Side-chain changes in a nanobody against a DUF2508 family protein

The target is a DUF2508 family protein from Bacillaceae: MFGRKQKLREEYDQKLINLMTTARKDWIHQKSLVDMSFEYDEELNYYKMTAEAKYFFLFREAKKRNLRIKV

The starting nanobody, numbered sequentially along its chain, is: AVQLQASGGGFVQPGGSLRLSCAASGFTVSDYTVGWFRQAPGKEREFVSAIFSSVSFTDYADSVKGRFTISRDNSKNTVYLQMNSLRAEDTATYYCAADNAEIVTNPEPEDFDYWGQGTQVTVSS

In silico complex, binder last:
Amino acid sequence: MFGRKQKLREEYDQKLINLMTTARKDWIHQKSLVDMSFEYDEELNYYKMTAEAKYFFLFREAKKRNLRIKV
Amino acid sequence: AVQLQASGGGFVQPGGSLRLSCAASGFTVSDYTVGWFRQAPGKEREFVSAIFSSVSFTDYADSVKGRFTISRDNSKNTVYLQMNSLRAEDTATYYCAADNAEIVTNPEPEDFDYWGQGTQVTVSS
Repeated sequence: MFGRKQKLREEYDQKLINLMTTARKDWIHQKSLVDMSFEYDEELNYYKMTAEAKYFFLFREAKKRNLRIKV
Repeated sequence: AVQLQASGGGFVQPGGSLRLSCAASGFTVSDYTVGWFRQAPGKEREFVSAIFSSVSFTDYADSVKGRFTISRDNSKNTVYLQMNSLRAEDTATYYCAADNAEIVTNPEPEDFDYWGQGTQVTVSS
């Protein structure tokens, strides 16, 4: 009984950590595309902002769940 | 050696503003997570705000959202905490802290390896 509740919580936490890792990688990629641009590109900046918004959403979910994630 | 110097505290009336500074030496402030904590007499240190190395968004304790703004000036290797609409309950010693992590959720004092000396903020009529 105790093991199942703890394991379910650990599975939810690990899924959130995995999603944050993926979102971080996407954000870094989009930022590098913007940084390599010779001129302002509205579409590239939109993708960068979208990627960071996804990461921020996941950060807020971690806070709501009282997760202590340090990377 | 890594050093942090917090400054800018003082006495202010309710509704007033102060800007705290956390000057860093021995490391590049933009490569670290930098946080502000505060401690009122008889209380534990509590999280106020953090700025991260890997993202542009920042974090705030619920009690200070909308009133406090954290920022970083890389040319001065300094992090700032702009405190507006100050209240009596904001009275505390304020500490800046830094850690090599890129991001920290729900920060606690134990998450940070480096600490500055405190600066006193007193809000009273």

All structures and effects described here are computed rather than measured, so real binding may differ.

The first round makes the change Val104Leu in the binder's CDR3, and predicted binding is stronger. Valine only grazes target Phe59, Ile69 and Lys70, whereas leucine rests against Lys70. The longer side chain probably makes better use of the nonpolar stem of that lysine. This variant becomes the reference, the design on which changes are made and judged until a better one replaces it.

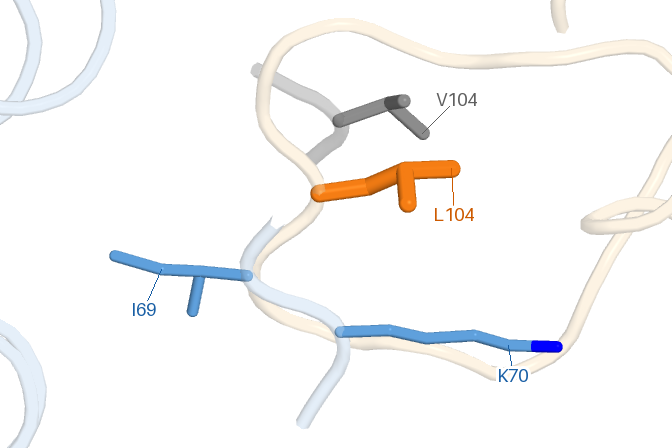
Val104Leu is shown beside target Ile69 and Lys70, with the old side chain in gray, the new one in orange and target residues in blue. Only one of the repeated predictions is pictured each time, with dashes for its possible hydrogen bonds; the description keeps to bonds found in a majority of the models.

With Asp111Glu in CDR3, predicted binding is essentially unchanged. Either acid forms a salt bridge with target Arg68 and a backbone hydrogen bond to Lys70, so the site seems to tolerate the extra length. Added contacts from binder Glu102 and Ile103 bring no clear benefit, and the reference keeps aspartate.

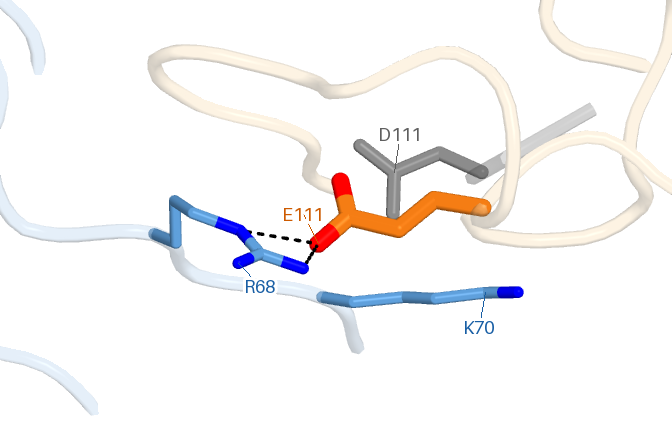
Asp111Glu is shown with target Arg68 and Lys70.

Ala101Gly, also in CDR3, is expected to reduce affinity greatly. The alanine lies against target Lys70, but the glycine variant cannot be placed reliably on the target. Losing the methyl group may both remove packing and make the loop too flexible.

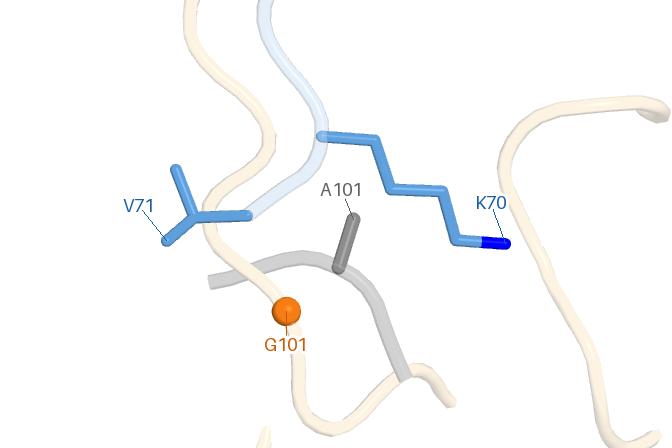
Ala101Gly is shown near target Lys70 and Val71.

The next round tries Ala101Lys, and predicted binding is much weaker. Again there is no trustworthy complex to inspect. A long, positive side chain could crowd or repel target Lys70. Together, the two rounds suggest that this position needs a side chain, but a small one, and Ala101 stays.

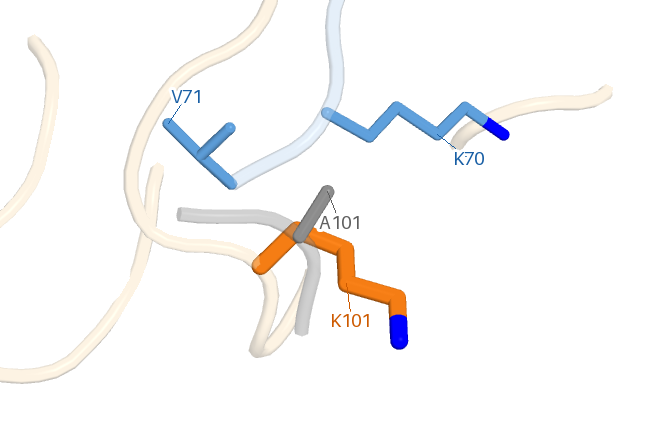
Ala101Lys appears alongside target Lys70 and Val71.

In CDR2, Asp59Tyr is computed to be unfavorable. Tyrosine preserves the packing against target Phe59 and Lys63 but cannot form the aspartate's salt bridge with Lys63, and binder Tyr60 loses its backbone hydrogen bond to that lysine. Binder Asp62 pairs with the lysine instead, apparently without making up the loss.

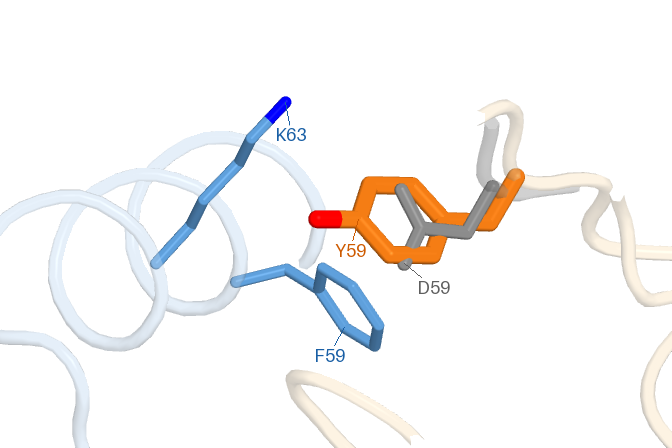
Asp59Tyr is shown with target Phe59 and Lys63.

The CDR3 variant Glu102Trp is expected to be a weaker binder. Glutamate lies along target Arg24 and pairs with its charge. Tryptophan still touches Arg24, reaches target Trp27 and Tyr55, and keeps the main-chain hydrogen bond with Val71, but the salt bridge is gone. Elsewhere, binder Ile103 and Glu108 gain contacts while Ser53, Val55 and Tyr60 lose them. The added aromatic surface seems a poor trade for the charge pair.

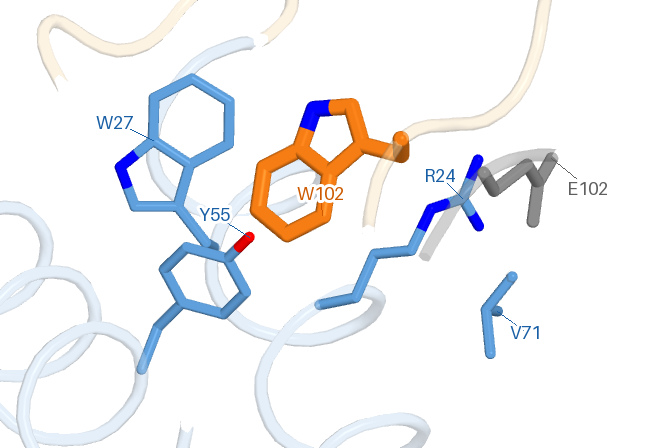
Glu102Trp is shown among target Arg24, Trp27, Tyr55 and Val71.

Phe57Tyr in CDR2 reduces predicted binding. The phenylalanine sits in an aromatic cluster formed by target Trp27, Tyr55, Phe56 and Phe59, of which tyrosine retains only the last two. Binder Tyr60 and Thr105 also lose contacts, although Ile103 now meets target Tyr55. A plausible reading is that the hydroxyl finds no partner and shifts the ring.

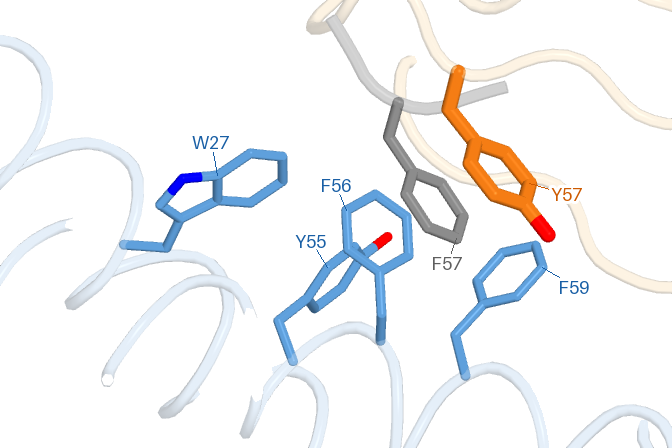
Phe57Tyr is shown with target Trp27, Tyr55, Phe56 and Phe59.

At the same position, Phe57Trp leaves predicted binding about the same. The indole gives up target Trp27 but holds Tyr55, Phe56 and Phe59 and adds a hydrogen bond to target Glu52. Binder Ile103 packs more widely, while other CDR2 contacts fall away. Gains and losses appear to cancel, so size alone is unlikely to explain the tyrosine result. The reference retains Phe57.

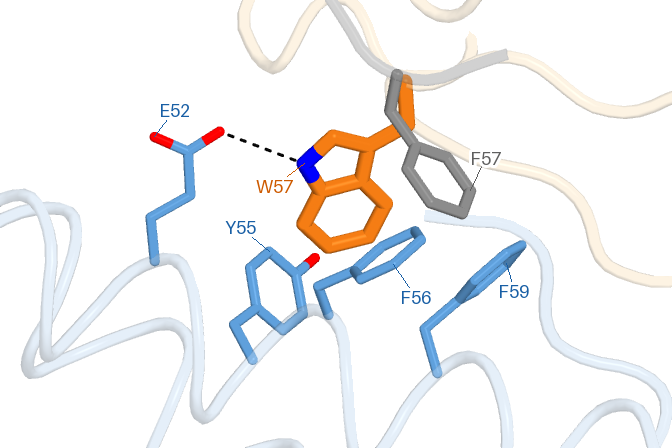
Phe57Trp is shown with target Glu52, Tyr55, Phe56 and Phe59, the old binder laid onto the new pose.

Back in CDR3, Leu104Phe is computed to be roughly neutral. The ring leans on target Lys70 just as leucine does and finds no additional partner, so leucine is kept.

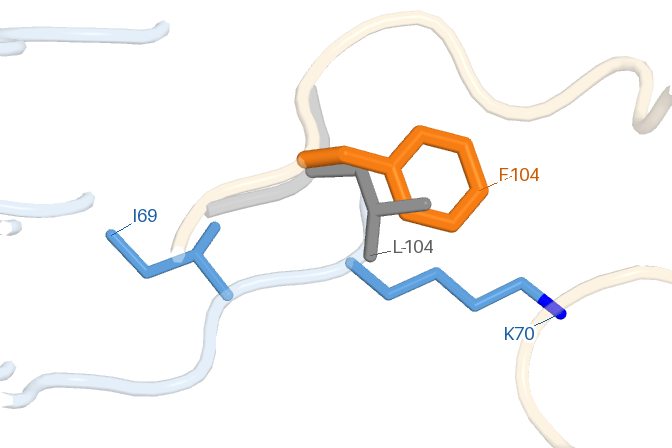
Leu104Phe is shown beside target Ile69 and Lys70.

With Leu104Trp, predicted binding is far weaker. No dependable arrangement of the complex emerges, so the fate of the contact with target Lys70 is unknown. Since leucine and phenylalanine both fit, the likeliest inference is that the indole exceeds the available room.

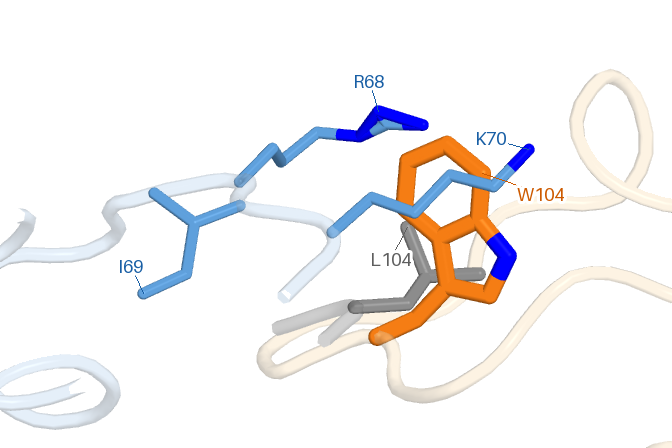
Leu104Trp is shown near target Arg68, Ile69 and Lys70.

One residue along, Thr105Asp is computed to be highly unfavorable. Threonine nestles against target Phe59, Ala62 and Ile69 and hydrogen-bonds to the backbone of Leu67 and Ile69. The aspartate variant has no convincing bound structure, but burying a charge among these nonpolar groups would probably be costly.

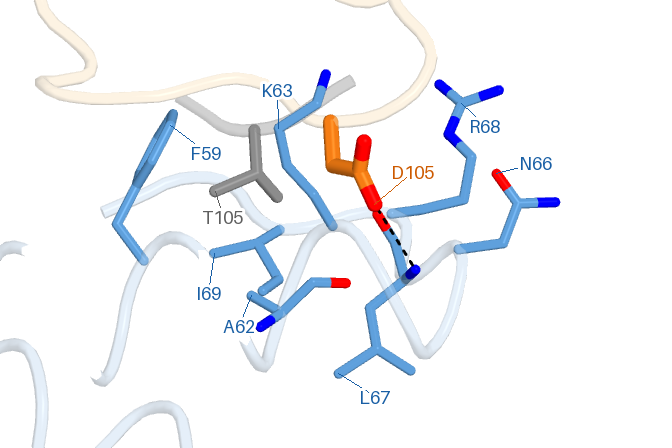
Thr105Asp is shown amid target residues including Phe59, Ala62, Leu67 and Ile69.

Asn106Phe, still in CDR3, improves predicted binding. Asparagine offers a hydrogen bond to the backbone of target Leu67. Phenylalanine gives that up and spreads across target Lys63, Asn66, Leu67 and Arg68, while its own backbone stays bonded to Arg68. Among the shifts elsewhere, binder Ser54 meets target Ile28, and binder Tyr60 loses its bond to target Lys63. Covering this stretch of the target seems to be worth more than the lost polar contacts, and Phe106 joins Leu104 in the reference.

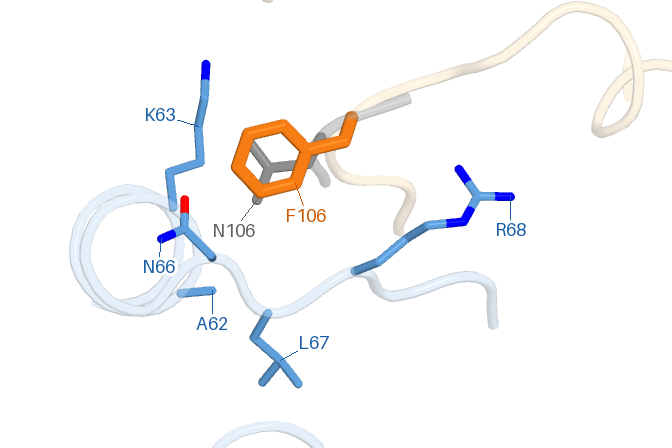
Asn106Phe is shown with target Ala62, Lys63, Asn66, Leu67 and Arg68.

The following round makes Phe52Leu in CDR2, which is expected to reduce affinity. The binder's phenylalanine packs against target Phe59, whereas leucine merely brushes target Tyr55. Hydrophobic character alone appears insufficient here without the reach and flat face of the ring.

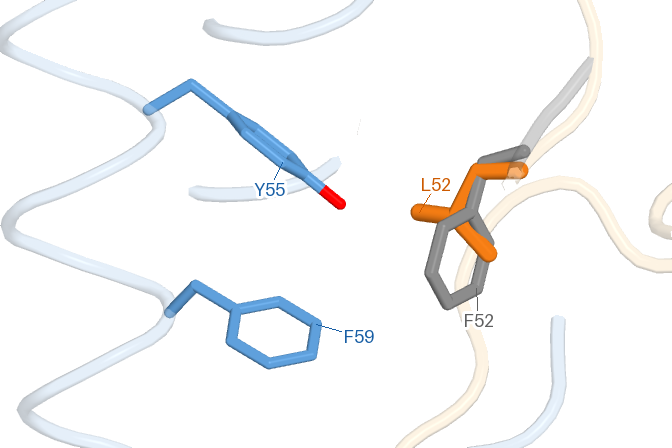
Phe52Leu is shown beside target Tyr55 and Phe59.

The CDR3 variant Ile103Val is expected to be a much weaker binder. In the current reference, isoleucine fits among target Met20, Arg24, Tyr55 and Ile69. Valine keeps the main-chain bond with target Val71 but packs only against Phe59, and binder Ser53 loses its hydrogen bonds to target Arg24. Removing a single carbon seems to underfill the pocket and disturb the neighboring loop as well.

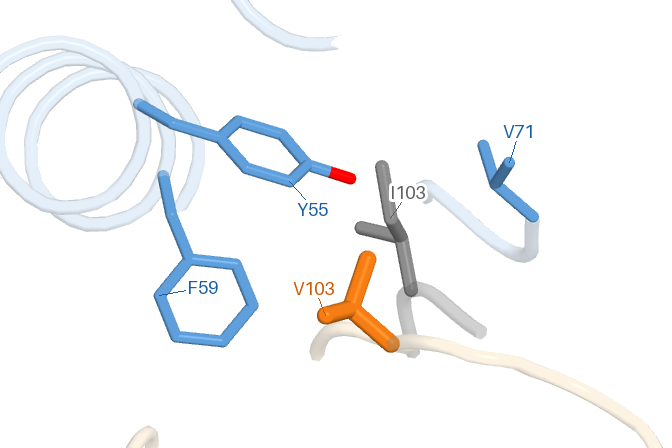
Ile103Val is shown with target Tyr55, Phe59 and Val71, the old binder superimposed on the new pose.

With Asp59Thr in CDR2, predicted binding is reduced. Threonine hydrogen-bonds to target Lys63, but the salt bridge and the contact with target Phe59 disappear. As with tyrosine, a neutral residue seems unable to stand in for the acid.

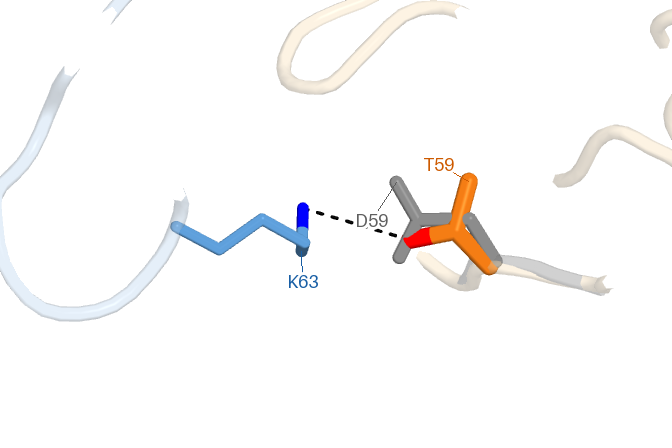
Asp59Thr is shown with target Lys63, the old binder overlaid on the new pose.

Phe106Met in CDR3 is computed to be unfavorable. Methionine keeps the packing against target Asn66 and Arg68, along with the backbone hydrogen bond, but no longer covers Lys63 or Leu67. A narrow, flexible chain probably suits this surface less well than a broad ring.

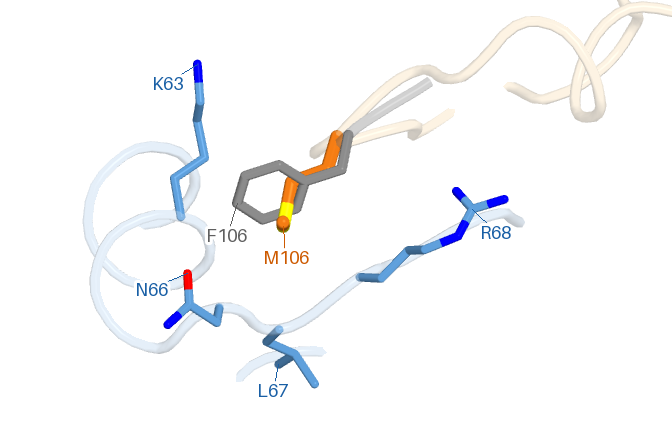
Phe106Met is shown alongside target Lys63, Asn66, Leu67 and Arg68.

Next door, Thr105Val is expected to enhance affinity. Valine has nearly the shape of threonine, with a methyl in place of the hydroxyl. It forfeits the side-chain hydrogen bonds to the backbone of target Leu67 and Ile69, keeps the main-chain bond with Ile69, and extends the packing from target Phe59 and Ile69 to Ala62 and Lys63. The site appears to prefer a nonpolar occupant, which also fits the aspartate result. Val105 enters the reference.

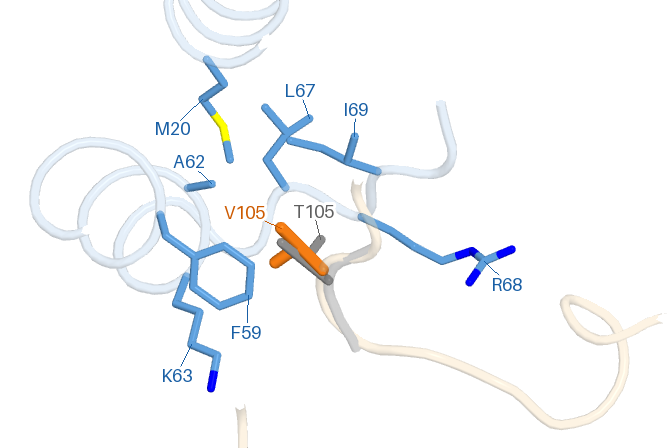
Thr105Val is shown amid target residues including Phe59, Ala62, Lys63, Leu67 and Ile69.

Ile103His makes predicted binding much weaker. Histidine touches target Arg24 and Val71 and hydrogen-bonds to Tyr55, but it loses the isoleucine's packing against Met20, Tyr55 and Ile69. Binder Phe106 also loses its backbone bond to target Arg68. A flat, polar ring is probably a poor filler for this pocket, even with a hydrogen bond to offer.

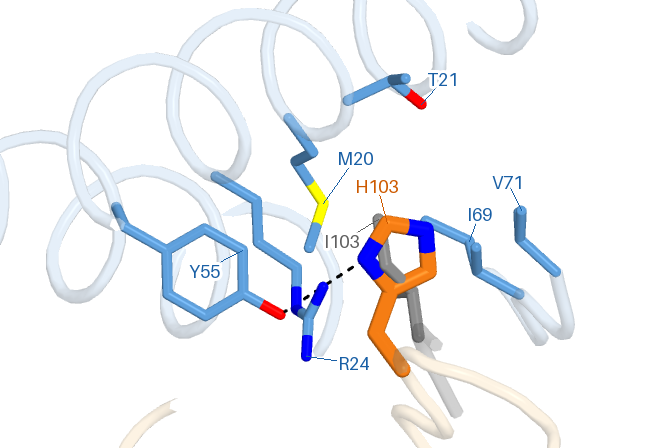
Ile103His is shown among target Met20, Thr21, Arg24, Tyr55, Ile69 and Val71.

In CDR2, Asp59Leu sharply reduces predicted binding. Leucine cannot pair with the charge of target Lys63, and it lacks the polar group that tyrosine and threonine retain. That may be why it fares worst of the three, though the modelled complex is too uncertain for contacts to confirm it.

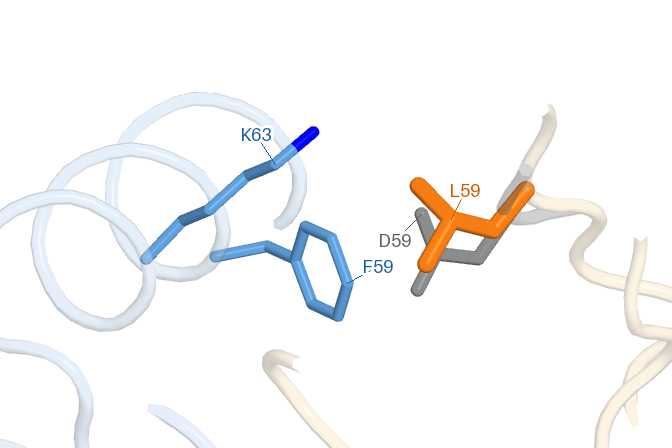
Asp59Leu is shown with target Phe59 and Lys63.

The best design of the series carries Val104Leu/Thr105Val/Asn106Phe. It is expected to be a much stronger binder than the starting nanobody, and its interface is predicted with moderate confidence.

Its sequence is: AVQLQASGGGFVQPGGSLRLSCAASGFTVSDYTVGWFRQAPGKEREFVSAIFSSVSFTDYADSVKGRFTISRDNSKNTVYLQMNSLRAEDTATYYCAADNAEILVFPEPEDFDYWGQGTQVTVSS

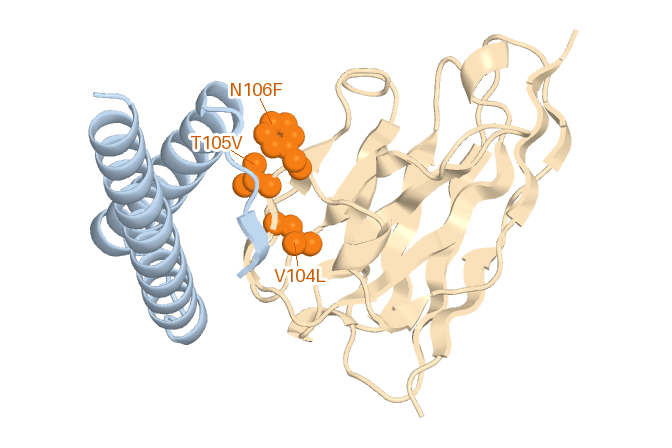
The whole final complex is shown with the target in pale blue, the binder in pale orange and the side chains of Val104Leu/Thr105Val/Asn106Phe as orange spheres.

Against this target, the predictions favor a CDR3 that pairs its backbone with the strand running from target Ile69 to Val71 and presents closely fitted nonpolar side chains. On the binder, that means alanine at 101, isoleucine in the pocket at 103, leucine or phenylalanine at 104, valine at 105 and a broad phenylalanine ring at 106. At the last two positions, wider packing appears to outweigh side-chain hydrogen bonds. In CDR2, the target's aromatic patch is best met by phenylalanine at 52 and phenylalanine or tryptophan at 57.

Around this core, the predictions favor acids facing the target's basic residues: binder Asp59 with target Lys63, binder Glu102 with target Arg24, and either acid at binder position 111 with target Arg68. Binder Asp99 also pairs with target Lys70, though no round tests its contribution. The changes to avoid are those that remove the charge at 59 or 102, put glycine or lysine at 101, shorten the side chain at 103 or make it polar, enlarge 104 to tryptophan, place an acid at 105, add a hydroxyl to the ring at 57, or trade the rings at 52 and 106 for nonaromatic chains.